# A helical minibinder against an Acinetobacter Sel1 repeat protein

The starting design was a 74-residue minibinder with three helices, set against a Sel1 repeat family protein from Acinetobacter. Every structure and outcome described here was computed, not measured.

Target sequence: MASKQEDASAQNALGIIYLRGLGGDKDLSKGEYYYRLAANKNHENAQLQLALILLNSKKSNNLKEAKEWLEKASLNGNIEAKDKLREIENK

Starting binder: SALKQLRKFAEKLFEKYEEAKEKGDPEEAKKYLPQFKRTIKKIVKKSLRLEEKRKKKKGGKGKDDEKDLKKLFQ

Predicted complex (target, then binder):
Amino acid sequence: MASKQEDASAQNALGIIYLRGLGGDKDLSKGEYYYRLAANKNHENAQLQLALILLNSKKSNNLKEAKEWLEKASLNGNIEAKDKLREIENK
Amino acid sequence: SALKQLRKFAEKLFEKYEEAKEKGDPEEAKKYLPQFKRTIKKIVKKSLRLEEKRKKKKGGKGKDDEKDLKKLFQ
Repeated sequence: MASKQEDASAQNALGIIYLRGLGGDKDLSKGEYYYRLAANKNHENAQLQLALILLNSKKSNNLKEAKEWLEKASLNGNIEAKDKLREIENK
Repeated sequence: SALKQLRKFAEKLFEKYEEAKEKGDPEEAKKYLPQFKRTIKKIVKKSLRLEEKRKKKKGGKGKDDEKDLKKLFQ
């Protein structure tokens, strides 16, 4: 059986492809969709990237969710997520 | 374009991988995942080289882009 981590790695890669428009047009909705699938499988970069997408939205509900994803990514060893969480909390 | 075709190929490979998993056929799924990963690496490498050419006028950031490539598969 393919591992949960292999699924998450593939989904994280698709998130990058769609979010940055590699090989085609950018598709923020698909980028967020695949990052969310990978983040739910505990992929730390996807958790960071999903949080960054949520922080860039203008919706107040997204700040709380973004902080939760940054905390999870930080616990998984993502240093950029730890730094970002500190920036947000020190404002 | 070659880059657009690579992206379409990667999308198809991932679709087949998901279909094999839904069928409960892990041996078939194992066939598509390595191909998908190789195709993704080609897409990223080509995209970064094109971005490097555009950034050449701004100070040559090609090595930074290569390190970003390593993050894509972490």

On binder helix 1, R7 reached the target loop around G23, F14 lay against target A10 and L14, and Y17 and K21 met target D7. Helix 2 contributed the hydrophobic L33, F36, I40 and I43, while L72 on helix 3 touched target N12 and I16.

Each variant carried two binder mutations and was compared with the parent, the best design up to that point.

## Helices 1 and 2

L3→H/K4→L had no appreciable predicted effect. Histidine rested on target G23 as leucine had, and position 4 only grazed that loop before and after. This edge of the interface seemed tolerant of different side chains.

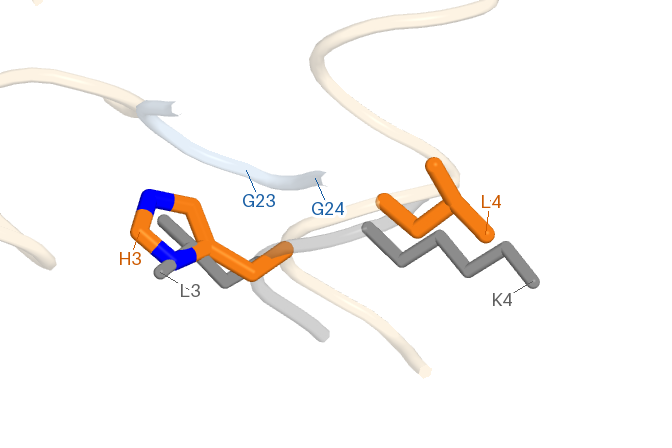
L3→H/K4→L beside target G23 and G24, with old side chains gray, new ones orange and target residues blue. In every panel, a dashed line is a polar contact in that particular model; the text goes by what most predictions agree on, which may be fewer bonds.

F36→A/S47→T was predicted to diminish binding sharply. The phenylalanine ring had covered target A10 and L14, which alanine was too short to reach. Position 47 brushed target L22 either way, so the uncovered hydrophobic patch was the likelier cause.

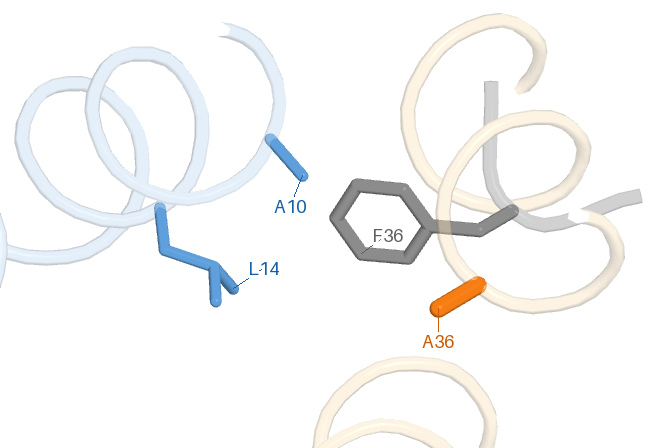
F36→A with target A10 and L14.

For L33→V/I40→V, the prediction was essentially a tie. The smaller valines maintained the contacts with target E6 and A13, respectively, suggesting that a little hydrophobic bulk could be spared here.

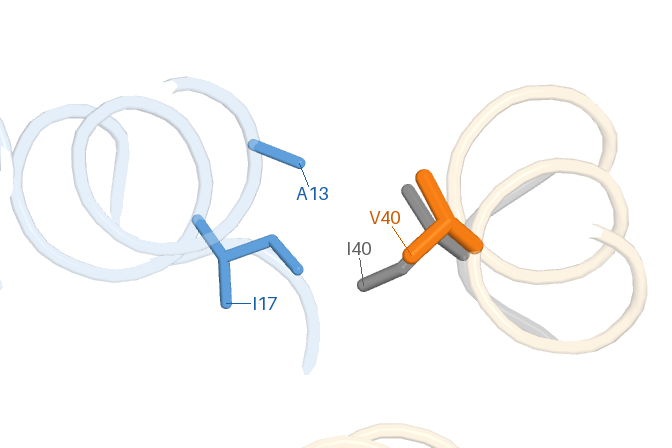
I40→V with target A13 and I17.

Y17→N/L48→E came out behind in the prediction. Asparagine preserved the hydrogen bond to target D7 but lost the tyrosine's packing against target A2 and D7. Position 48 had no lasting target contact in either form. The missing ring may have mattered more than the contacts that binder E11 gained with target K30 and Y34.

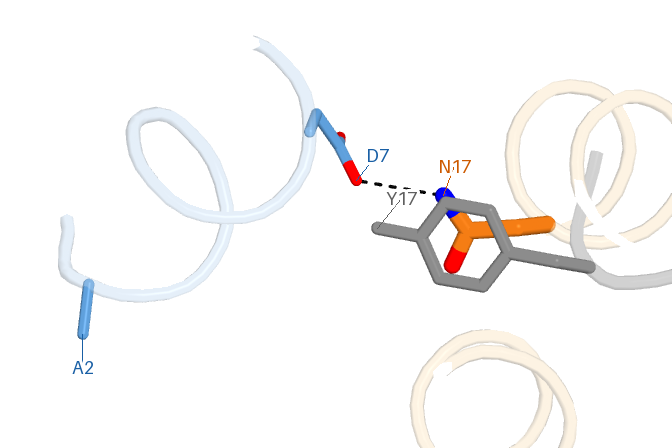
Y17→N with target A2 and D7.

## The flanks and the patch at target A10 and L14

K4→E/K71→M was predicted to be harmless, though no improvement. Glutamate settled against target G23, and position 71 traded a salt bridge with target E80 for packing on target N45. Binder D68 also paired with target R20. The original salt bridge appeared replaceable.

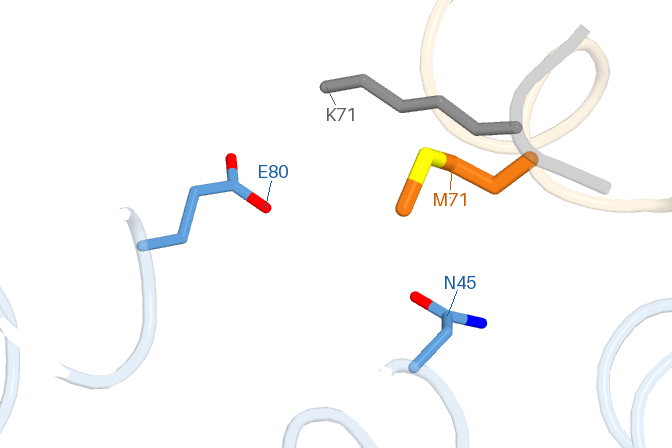
K71→M with target N45 and E80.

The predicted effect of F14→I/I40→M was negative. Isoleucine still touched target L14 but no longer A10, whereas methionine added target I17 to the existing A13 contact. A short, branched side chain at 14 probably covered less than the flat ring, although the methionine could share the blame.

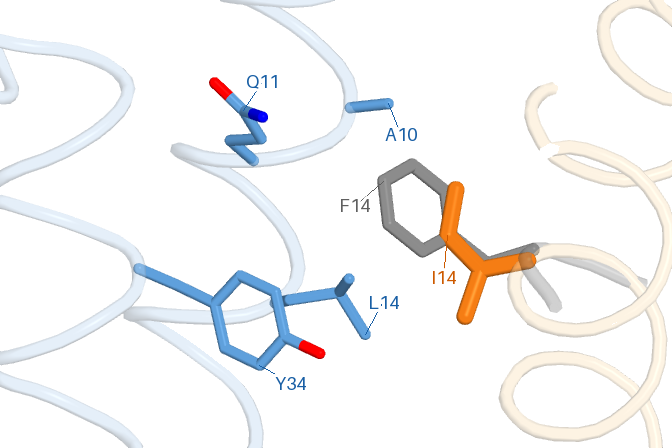
F14→I with target A10, Q11, L14 and Y34.

E18→R/F36→M was predicted to destabilize the complex. Arginine removed a like-charge pairing with target D7 but found no steady partner. Methionine retained target A10 and let go of L14, so incomplete coverage of the patch may have outweighed any electrostatic relief.

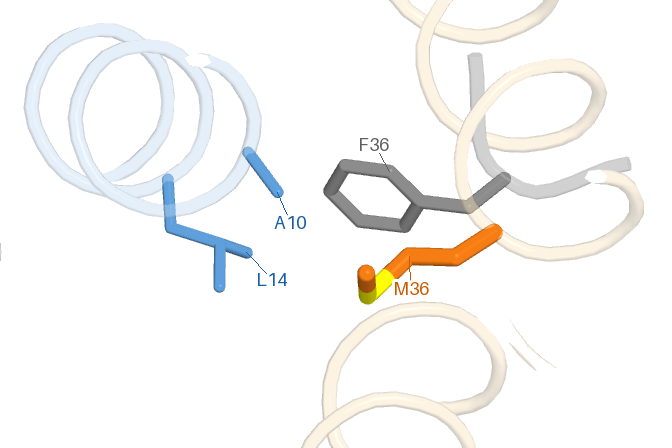
F36→M with target A10 and L14.

## Helix 3 and target I16

F36→A/L72→F fell far behind in the prediction. Alanine again left target A10 and L14 untouched. Phenylalanine at 72 only skimmed target S9 and A13, giving up the leucine's packing on target I16 and its backbone hydrogen bond to target N12. Either loss could have contributed.

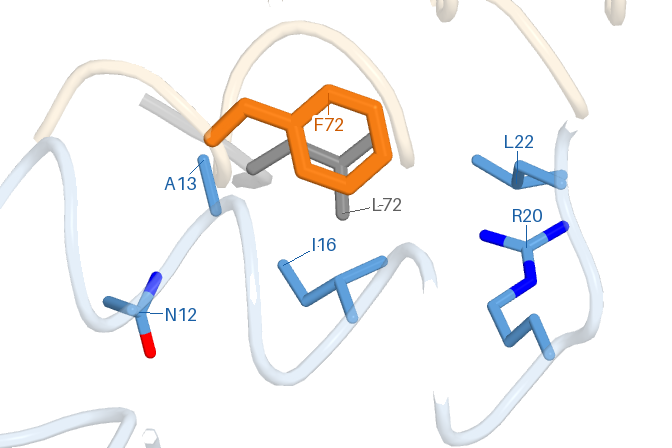
L72→F with target N12, A13, I16, R20 and L22.

G62→L/D68→L was predicted to boost binding, and this variant became the parent. Aspartate had made no consistent contact, but L68 packed against target I16 and R20, and the backbone of binder K71 gained a hydrogen bond to target N12. Leucine suits both an isoleucine and the hydrocarbon stretch of an arginine. L62 stayed clear of the target, though replacing glycine may have steadied helix 3.

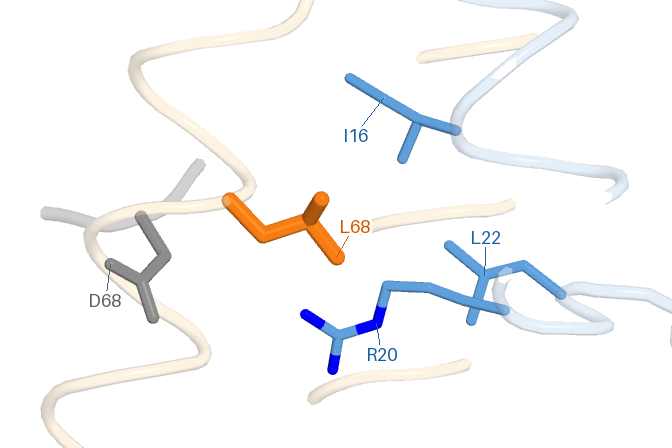
D68→L with target I16, R20 and L22.

## The target loop from L22 to D25

R7→H/E18→Y had a strongly negative predicted effect. Arginine had stretched along target I17, Y18, G23 and G24 and hydrogen-bonded to the backbone of target L22 and D25. Histidine kept much of the packing but bonded to target Y18 and the G23 backbone instead, while the new tyrosine bonded to target Q11. These bonds apparently could not replace those of arginine, whose long reach and multiple donors suit a loop's exposed carbonyls.

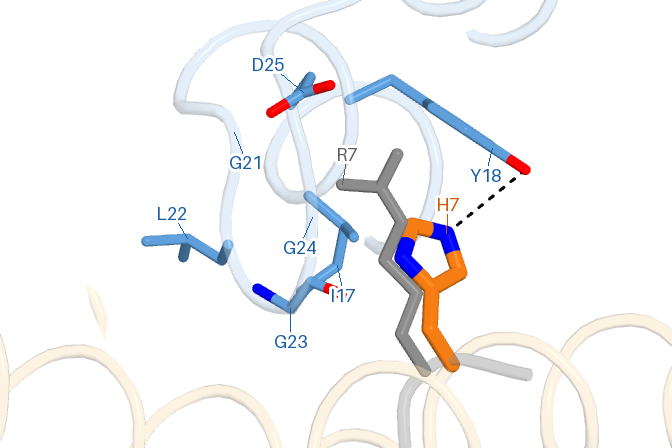
R7→H with target I17, Y18 and G21 through D25.

R7→W/L68→Y was predicted to be very harmful. The model could not place this binder with confidence, so there were no new contacts to interpret. Bulky rings had replaced both the arginine at the loop and the leucine on target I16 and R20, and their effects could not be separated.

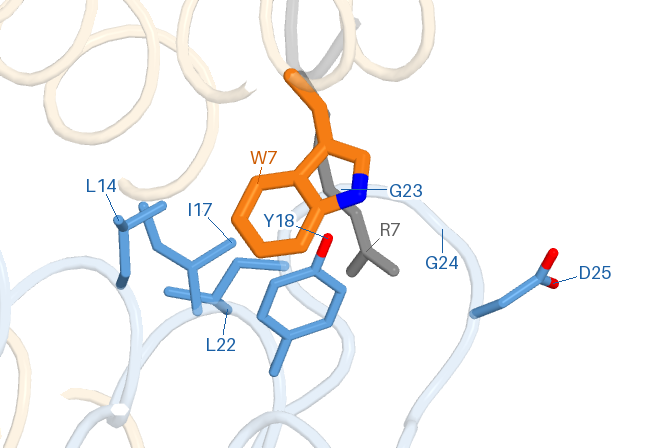
R7→W with target L14, I17, Y18 and L22 through D25.

With I43→Y/F73→Y, predicted binding diminished greatly. Y43 kept the isoleucine's contacts with target I17 and L22 and added a hydrogen bond to the L22 backbone, but binder R7 lost its own bond there and its packing on target G23. The tyrosine may have competed with it. Meanwhile, Y73 made only glancing contact where phenylalanine had packed on target S9 and A13, and binder K71 lost its bond to target N12.

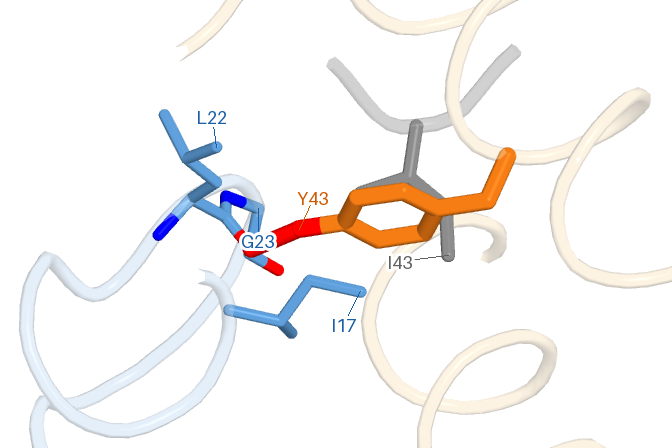
I43→Y with target I17, L22 and G23.

## Target Q11, Y34 and the surrounding interface

F14→Y/G59→S came out ahead in the prediction and was carried forward as the parent. Tyrosine retained the packing on target A10 and L14, added contact with target Y34 and hydrogen-bonded to target Q11. Its hydroxyl plausibly satisfied a polar neighbor at no cost in ring coverage. Loop position 59 remained without a steady contact, although an indirect contribution was possible.

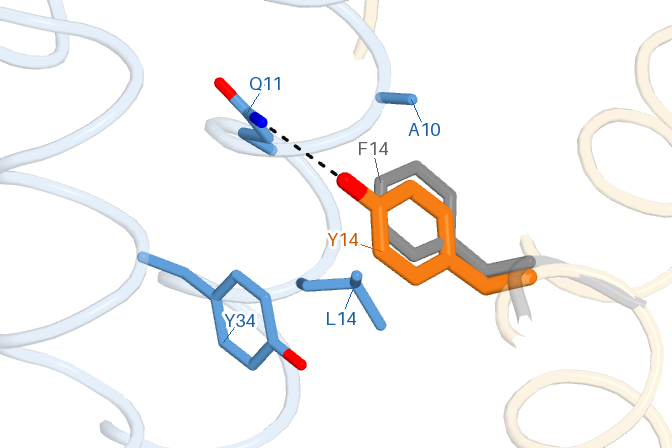
F14→Y with target A10, Q11, L14 and Y34.

Y14→M/L68→M was predicted to be harmful. M14 held on to target A10 and L14 but lost Y34 and the Q11 bond. M68 touched target N45 instead of I16 and R20, and the backbones of binder K71 and L72 both released target N12. The flexible methionines seemed poorer fits, despite some new packing elsewhere.

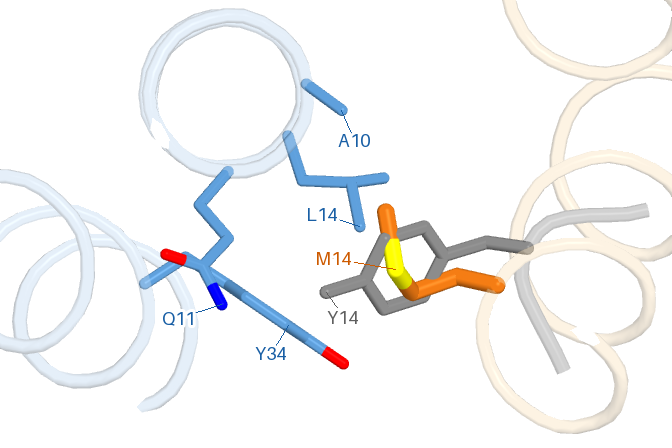
Y14→M with target A10, Q11, L14 and Y34.

The prediction for R7→T/K21→Q showed severe destabilization. Threonine reached only target Y18, forfeiting the hydrogen bonds to the loop, and glutamine reduced the salt bridge with target D7 to a neutral hydrogen bond. New salt bridges from binder K4 to target D25 and binder E11 to target K30 evidently did not compensate.

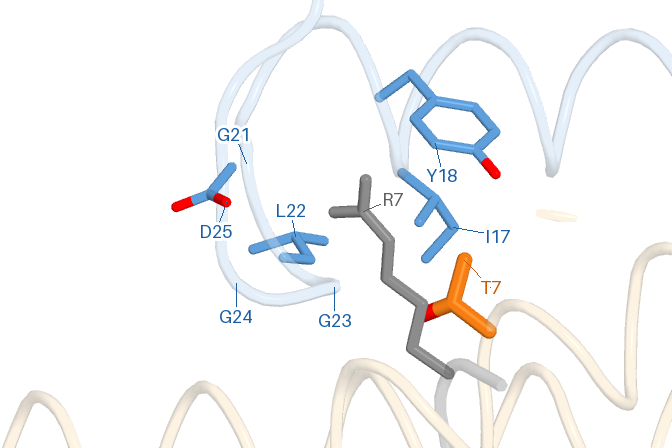
R7→T with target I17, Y18 and G21 through D25.

D65→Q/L72→F was predicted to diminish binding. Position 65 stayed out of steady contact. This time the phenylalanine packed on target A13, I16 and I17, but the backbone bond to target N12 was again lost. Binder I43, S47 and F73 also shed contacts, suggesting that the larger ring disturbed its neighbors.

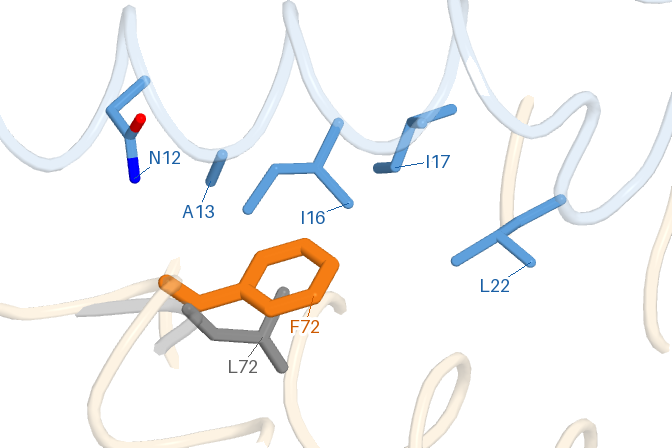
L72→F with target N12, A13, I16, I17 and L22.

## The whole interface

The best design overall combined G62→L/D68→L with F14→Y/G59→S. It came out ahead of the starting design in the prediction, with a confidently modelled interface.

Final binder: SALKQLRKFAEKLYEKYEEAKEKGDPEEAKKYLPQFKRTIKKIVKKSLRLEEKRKKKKSGKLKDDEKLLKKLFQ

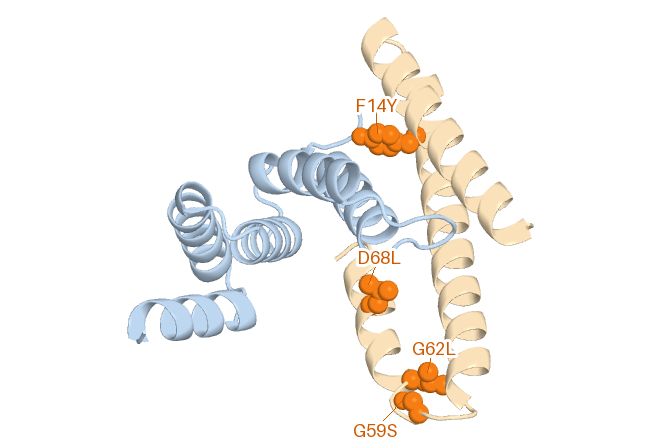
The final complex, with the target pale blue, the binder pale orange and side chains that differ from the start as orange spheres.

Because mutations came in pairs, preferences at single positions remained inferences. The predictions favored arginine at binder position 7, bonding to the backbone of the target's L22–D25 loop, and aromatic rings over target A10 and L14: phenylalanine at 36 and tyrosine at 14, where it also reached target Q11 and Y34. They favored leucines at binder 68 and 72 around target I16, with the helix 3 backbone bonded to target N12, and retaining binder Y17 and K21 beside target D7.

Binder positions 3, 4 and 71 tolerated the substitutions tried, and 33 and 40 accepted valine. The predictions argued against replacing R7, removing the rings at 14, 17 or 36, putting larger rings at 68 or 72, and introducing tyrosines together at 43 and 73.